Q: The target is a bacterial UDP binding domain-containing protein, with this sequence: PKIALMGLAFKPNIDDLRESPAKYIVNKVLQNDNNGDYFIVEPNIEEHNVFKLTNYKEAIEKADIIVYLVAHMEFKELKIDADKIVLDFCGI

The starting minibinder is: SAEYSAFLLFETVGFDELYAFDPEGEPATKEEIIKAAKNNIEEYKKANKPEYEKLLRMHERYLKKLQ

Here is the predicted structure of the unmutated complex.
Amino acid sequence: PKIALMGLAFKPNIDDLRESPAKYIVNKVLQNDNNGDYFIVEPNIEEHNVFKLTNYKEAIEKADIIVYLVAHMEFKELKIDADKIVLDFCGI
Amino acid sequence: SAEYSAFLLFETVGFDELYAFDPEGEPATKEEIIKAAKNNIEEYKKANKPEYEKLLRMHERYLKKLQ
Repeated sequence: PKIALMGLAFKPNIDDLRESPAKYIVNKVLQNDNNGDYFIVEPNIEEHNVFKLTNYKEAIEKADIIVYLVAHMEFKELKIDADKIVLDFCGI
Repeated sequence: SAEYSAFLLFETVGFDELYAFDPEGEPATKEEIIKAAKNNIEEYKKANKPEYEKLLRMHERYLKKLQ
């Protein structure tokens, strides 16, 4: 069972993670569920010193549930397979 | 399971924090939160899978609290 957590940035279309609500959410989830399979996605950075990042196309392919946390433009074009659950918290 | 992991997401973070911000990254209005919750409820209904029924009920309770 796999969940894609889509976005870490403080706001859409930037690479600034400082004070990011999305980053706080991801940190809190990972602290409480080390057994879950999570894909963490942030297209505006190449790598992160804490999070292992997954490319957004790979994440939507492999995950069962897609969770939108930041409304990045890269996410607006994505076609998600009908058998997956899409949870949109940011209004993408 | 993905259901269990999603349940932990909502239990550990909470719906208030998950729905806190709009697509511009600004604090969401109550109306924006209600719309987003209704959209997510529709996703569970479209999937029509018994294993997601608990998650659907959790979202429905949250929406009722908002209204």

A: All structures and binding outcomes discussed here are computed predictions, not measurements.

Q: What do the binder replacements L9→M, V13→T and F21→I do to the interaction?

A: They are predicted to loosen it, so the starting design remains the parent sequence. In helix 1, L9 rests against target V29 and V67, and V13 against target I25, while loop residue F21 meets target P21. The variant cannot be placed reliably on the target. Reshaping these nonpolar contacts and adding a hydroxyl may spoil the fit, but no single replacement can be blamed.

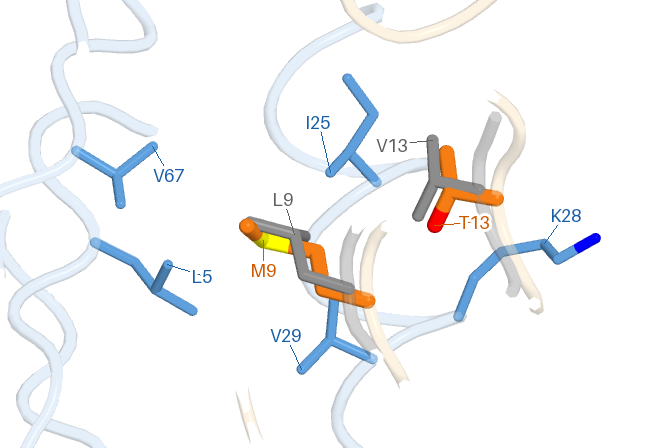
Binder L9→M and V13→T, with old side chains gray, new ones orange, and target L5, I25, K28, V29 and V67 blue. These views use one predicted model apiece and draw its polar contacts as dashes; the text goes by what most predictions agree on, which may be fewer bonds.

Q: Is E26→Q worth making?

A: Not for binding; little change is expected, and the parent sequence stays. Loop residue E26 forms a salt bridge with target K11, whereas neutral glutamine finds no lasting partner. That charge pair appears dispensable here.

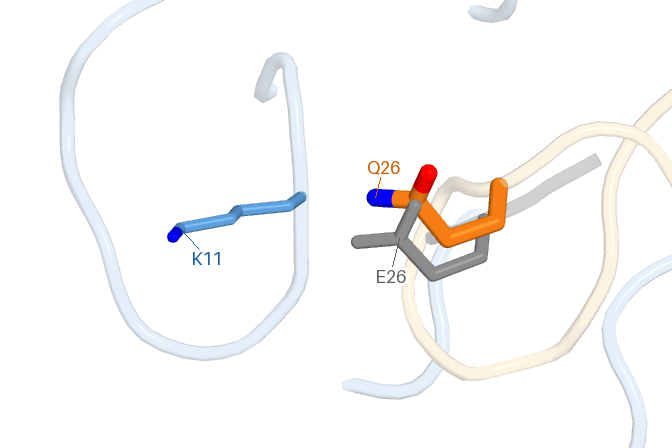
Binder E26→Q beside target K11.

Q: With Y19→L and F21→R, does binding drop?

A: Yes, predicted binding drops sharply, and neither is kept. Y19 in helix 2 lies against target F89, and F21 against target P21. With both rings gone, no dependable binding arrangement emerges. Aromatic faces suit phenylalanine and proline neighbours, which a smaller leucine and a charged arginine may cover poorly.

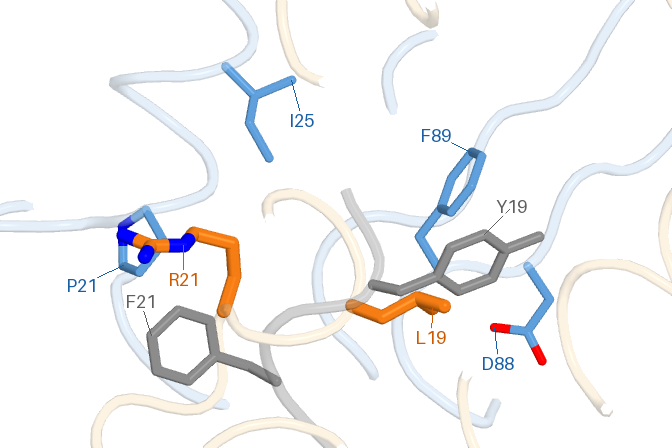
Binder Y19→L and F21→R near target P21, I25, D88 and F89.

Q: Would a variant with L8→K, T12→I and K49→L bind less well than the parent sequence?

A: No, it is predicted to bind better, and it becomes the parent sequence. In helix 1, I12 keeps threonine's contact with target N32 and adds target K28, while K8 loses leucine's contact with target D33. Loop residue 49 gives up a hydrogen bond to the target D83 backbone and only grazes that loop.

Elsewhere, binder Y52 gains a hydrogen bond to the target V86 backbone and L9 reaches target F89, while binder S5 and F10 leave target I3 and L87. Isoleucine's extra nonpolar surface and the new bond may help, though the credit cannot be divided.

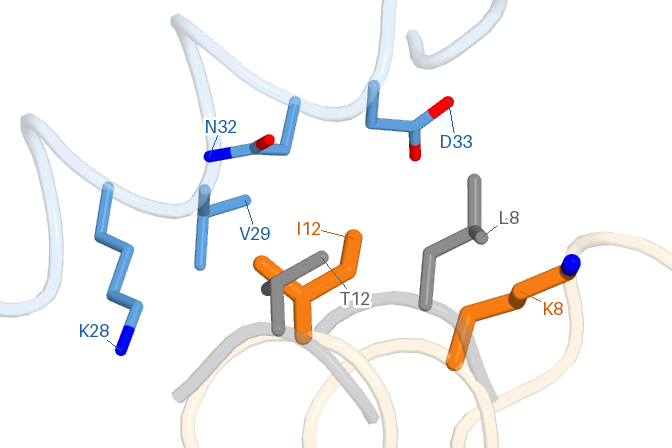
Binder T12→I and L8→K with target K28, V29, N32 and D33.

Q: Is binding increased, decreased or unchanged by A2→V?

A: Greatly decreased in the prediction, so the parent sequence stands. A2, at the start of helix 1, has no stable target contact, and the valine variant has no reliable placement. Branched valine suits helices less than alanine does, but the contacts do not explain this loss.

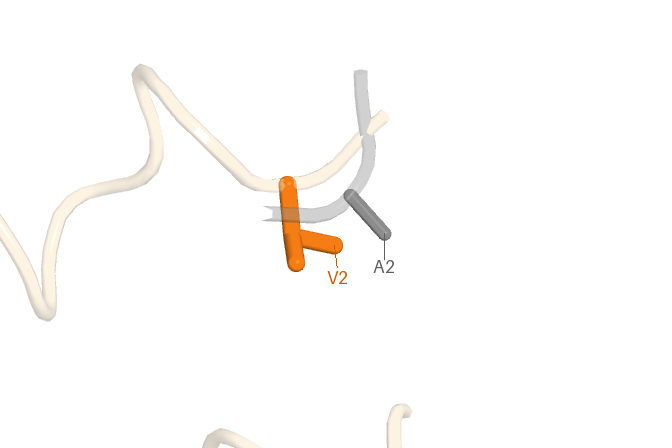
Binder A2→V, with no target residue close enough to draw.

Q: How would E24→A, E26→R and E51→T change the interaction?

A: They are expected to weaken it and are set aside. Binder loop position 24 skims target K11 and P12 either way. R26 loses the salt bridge to target K11, and T51 in helix 4 loses glutamate's contact with target I85. Binder Y52 also loses its hydrogen bond, although S5 and F21 gain contacts with target I3 and F89. The charge reversal or the disturbance of helix 4 could be responsible.

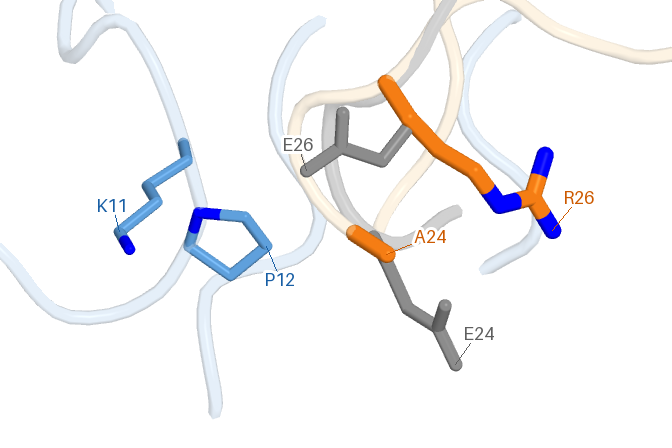
Binder E24→A and E26→R near target K11 and P12.

Q: What does A2→V together with E53→K do to the interaction?

A: It tightens the modelled interaction greatly, and both enter the parent sequence. V2 now nestles against target P1, I65 and I85, a nonpolar patch that alanine did not steadily reach. Binder K8 also gains a salt bridge with target D33.

Position 53 in helix 4 has no lasting target contact as either residue. Yet valine alone fared badly on the same parent sequence, so E53→K matters in this pairing, for reasons the contacts do not reveal.

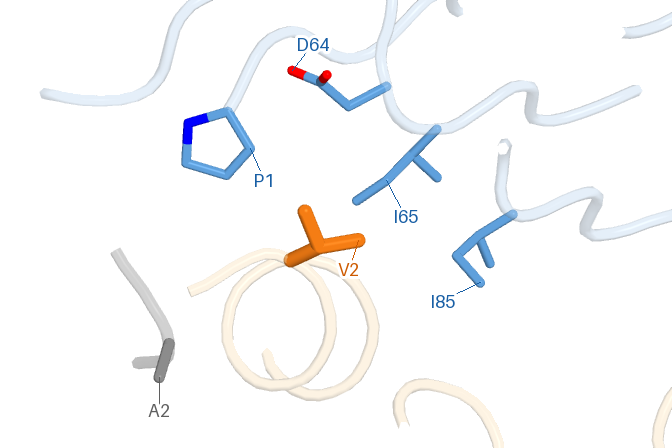
Binder A2→V near target P1, D64, I65 and I85, with the old binder laid onto the new pose.

Q: Is F7→V worth making?

A: Probably, yes. A gain in binding is predicted, and it is carried forward. Neither side chain at this helix 1 position steadily touches the target, and binder L9 loses its contact with target F89. The contacts leave the gain unexplained; it may arise within the binder's own fold.

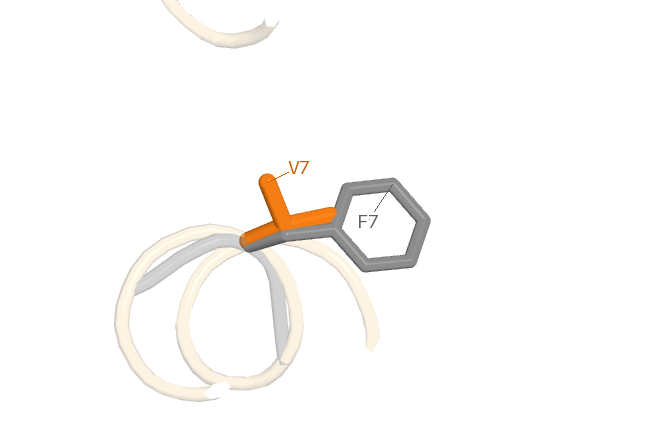
Binder F7→V, with no target residue near enough to show.

Q: Does binding drop with V2→F?

A: Yes, it is predicted to drop steeply, so valine stays. Valine sits against target I65 and I85. Phenylalanine keeps the latter but exchanges target I65 for P1 and D64, and binder E17 loses a salt bridge with target K28. The ring may be too bulky to sit where valine does.

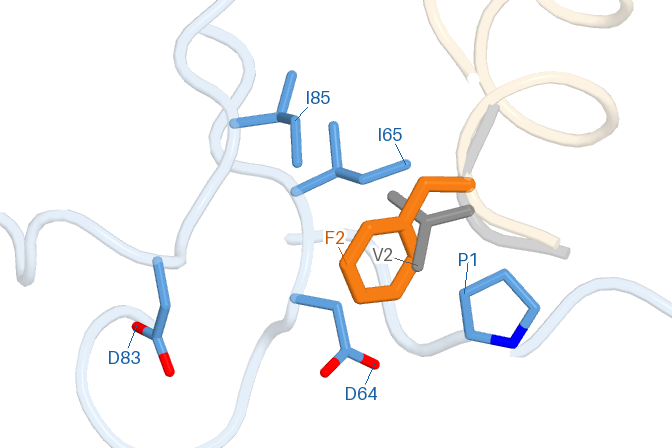
Binder V2→F among target P1, D64, I65, D83 and I85.

Q: Would the variant with L49→V and Y52→W bind less well?

A: Yes, far less well by prediction, and it is dropped. In the parent sequence, L49 leans on target D83 and I85, while Y52 in helix 4 touches target I85 and hydrogen-bonds to the target V86 backbone. Neither new residue holds a contact, and binder E51 also leaves target I85. Valine may be too short or tryptophan too large; this step cannot separate them.

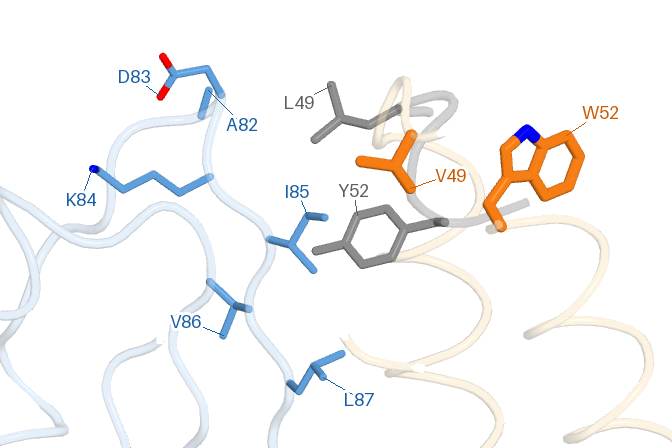
Binder L49→V and Y52→W beside target A82 through L87.

Q: How would you classify the effect of A6→V, L18→M and F21→M on binding?

A: As a predicted decrease, so none is kept. In helix 1, V6 settles against target I65 and L87, which alanine only brushes. M18 in helix 2 retains target I25 and F89, and M21 retains target P21. However, binder L9 moves from target V67 to V29, and E17 loses its salt bridge with target K28. Flexible methionines may fit less snugly, or valine may nudge helix 1.

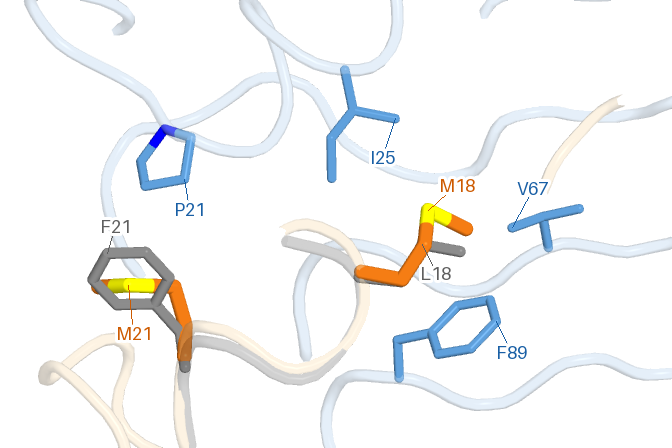
Binder L18→M and F21→M with target P21, I25, V67 and F89.

Q: How would E26→G and Y52→F change the interaction?

A: They would weaken it greatly, according to the prediction, and are not adopted. Glycine loses the salt bridge to target K11. F52 still touches target I85 but lacks the hydroxyl that bonds to target V86, and binder L49 and E51 lose their contacts too. Since E26→Q was tolerated earlier, the missing hydroxyl is the likelier cause, though glycine could also loosen its loop.

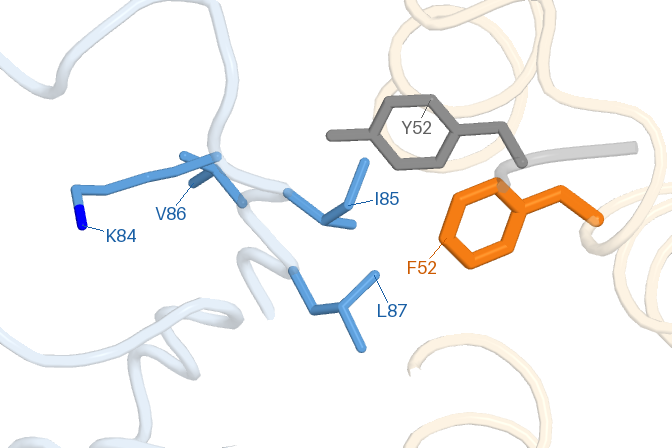
Binder Y52→F beside target K84, I85, V86 and L87.

Q: What do Y19→L, L49→F and E51→R do to the interaction?

A: They loosen the computed interaction severely, leaving the parent sequence in place. L19 loses target F89, F49 loses target D83 and I85, and R51 trades target I85 for a faint touch on A82 and D83. The binder shifts, making new helix 1 contacts but separating K8 from target D33 and L9 from target V67. Disturbing two patches at once may be what unseats it.

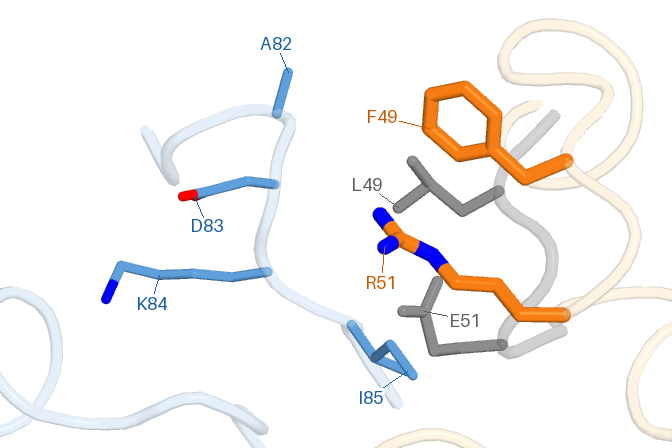
Binder L49→F and E51→R near target A82, D83, K84 and I85.

Q: Is Y52→W worthwhile on its own?

A: Probably not; binding is predicted to fall a long way, so tyrosine stays. Tryptophan keeps neither the contact with target I85 nor the bond to target V86. Binder L49 also leaves target D83, and E51 leaves target I85. The site seems to need tyrosine's particular shape and hydroxyl, which a larger ring cannot supply.

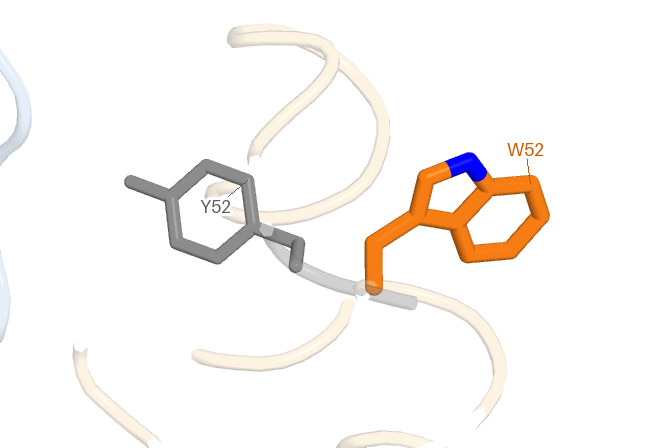
Binder Y52→W, with the old binder laid onto the new pose and no target residue close enough to draw.

Q: Does binding drop with E51→D?

A: Yes, modelled binding drops heavily, and glutamate stays. E51 lies against target I85, whereas aspartate, with the same charge and one carbon fewer, makes no stable contact. Binder Y52 loses both target partners, and L49 leaves target D83. Glutamate's length seems to support this whole cluster.

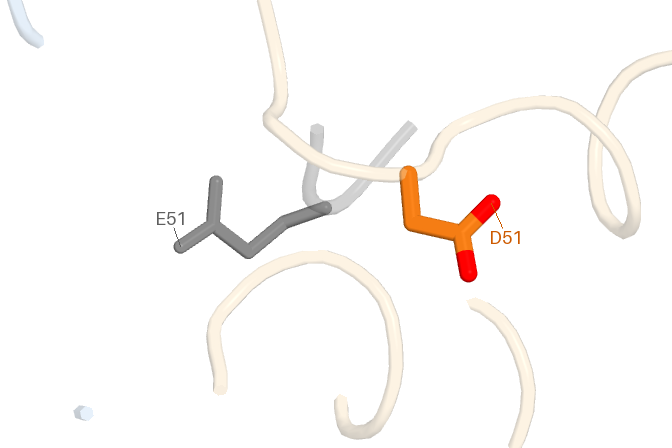
Binder E51→D, with the old binder laid onto the new pose and no target residue within drawing range.

Q: Would the L9→A variant bind less well than the parent sequence?

A: Yes, it is expected to bind much less well, so leucine is retained. L9 reaches V67 on a target strand, and with alanine the binder has no convincing placement. Trimming leucine to a methyl group probably leaves a gap in the nonpolar interface.

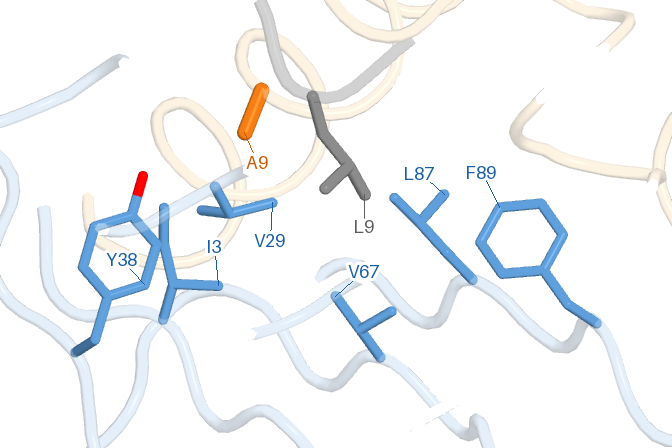
Binder L9→A near target I3, V29, Y38, V67, L87 and F89, with the variant laid onto the earlier pose.

Q: Is binding increased, decreased or unchanged with E17→D, E26→L and Y52→E?

A: Strongly decreased in the prediction, and the parent sequence holds. In helix 2, D17 keeps the salt bridge with target K28 and hydrogen-bonds to target Y24, which glutamate rests against. L26 loses target K11, while E52 loses target I85 and V86, and binder L49 and E51 shed contacts too. This resembles the other Y52 replacements, though the step does not isolate that cause.

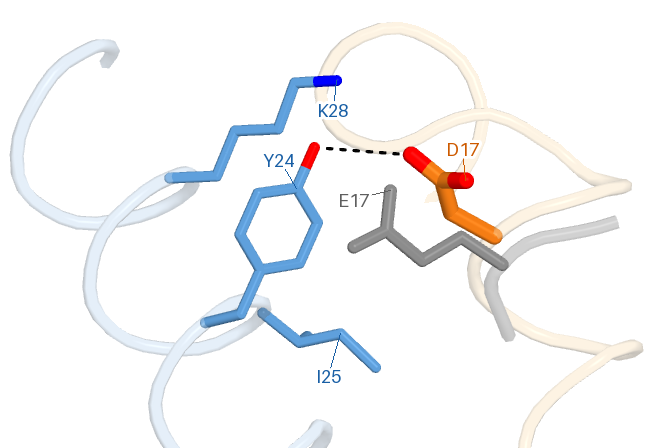
Binder E17→D with target Y24, I25 and K28.

Q: How would L18→Y change the interaction?

A: It is predicted to weaken it markedly and is not kept. Leucine spans target I25 and F89. Tyrosine keeps target F89 but leaves I25, reaching target C90 and hydrogen-bonding to the target L69 backbone. Binder L9 changes partners, P23 leaves target C90, and E26 loses its salt bridge. The longer side chain apparently disrupts more than its new bond repays.

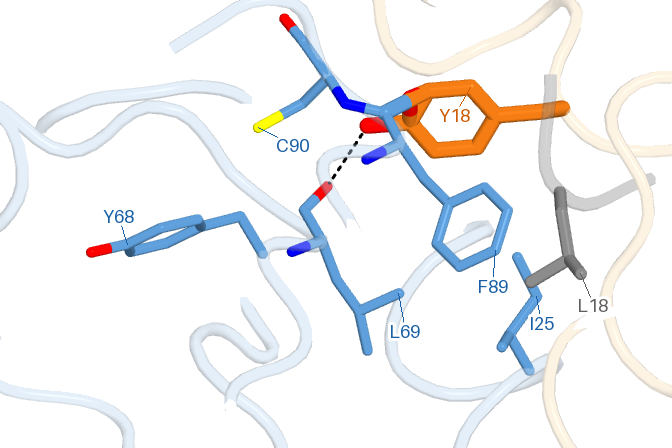
Binder L18→Y among target I25, Y68, L69, F89 and C90.

Q: Which design comes out best overall?

A: The one carrying A2→V, F7→V, L8→K, T12→I, K49→L and E53→K. It is predicted to bind far better than the start, with a confidently modelled interface.

Its sequence is: SVEYSAVKLFEIVGFDELYAFDPEGEPATKEEIIKAAKNNIEEYKKANLPEYKKLLRMHERYLKKLQ

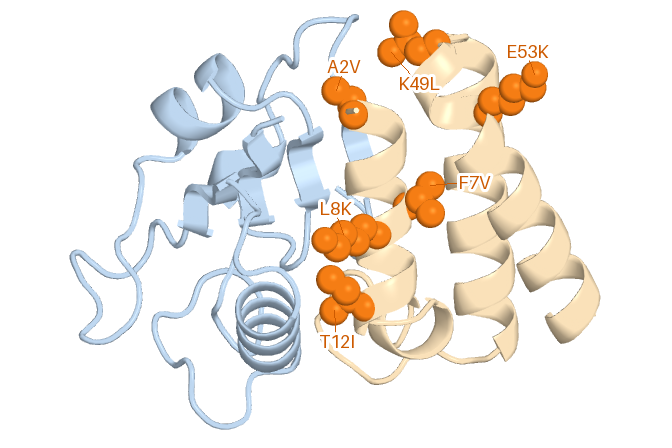
The whole final complex, with the target pale blue, the binder pale orange and side chains that differ from the start as orange spheres.

Q: What does this target want from a binder?

A: The predictions favor closely sized nonpolar side chains: leucine at binder position 9 against target V67, leucine at 18 between target I25 and F89, and valine at 2 against target I65 and I85, provided K53 accompanies it. Along the target strand holding I85 and V86, they favor tyrosine at 52 for both packing and a backbone hydrogen bond, with glutamate at 51 beside it. Valine at 7 helps without a steady contact.

Evidence from grouped replacements also supports binder I12, V13, L49 and the rings of Y19 and F21. Binder K8 and E17 pair with target D33 and K28, while the E26 salt bridge looks optional.

The predictions argue against shortening binder residues 9 or 51, putting large rings at 2 or 18, and exchanging Y52 even for another aromatic residue.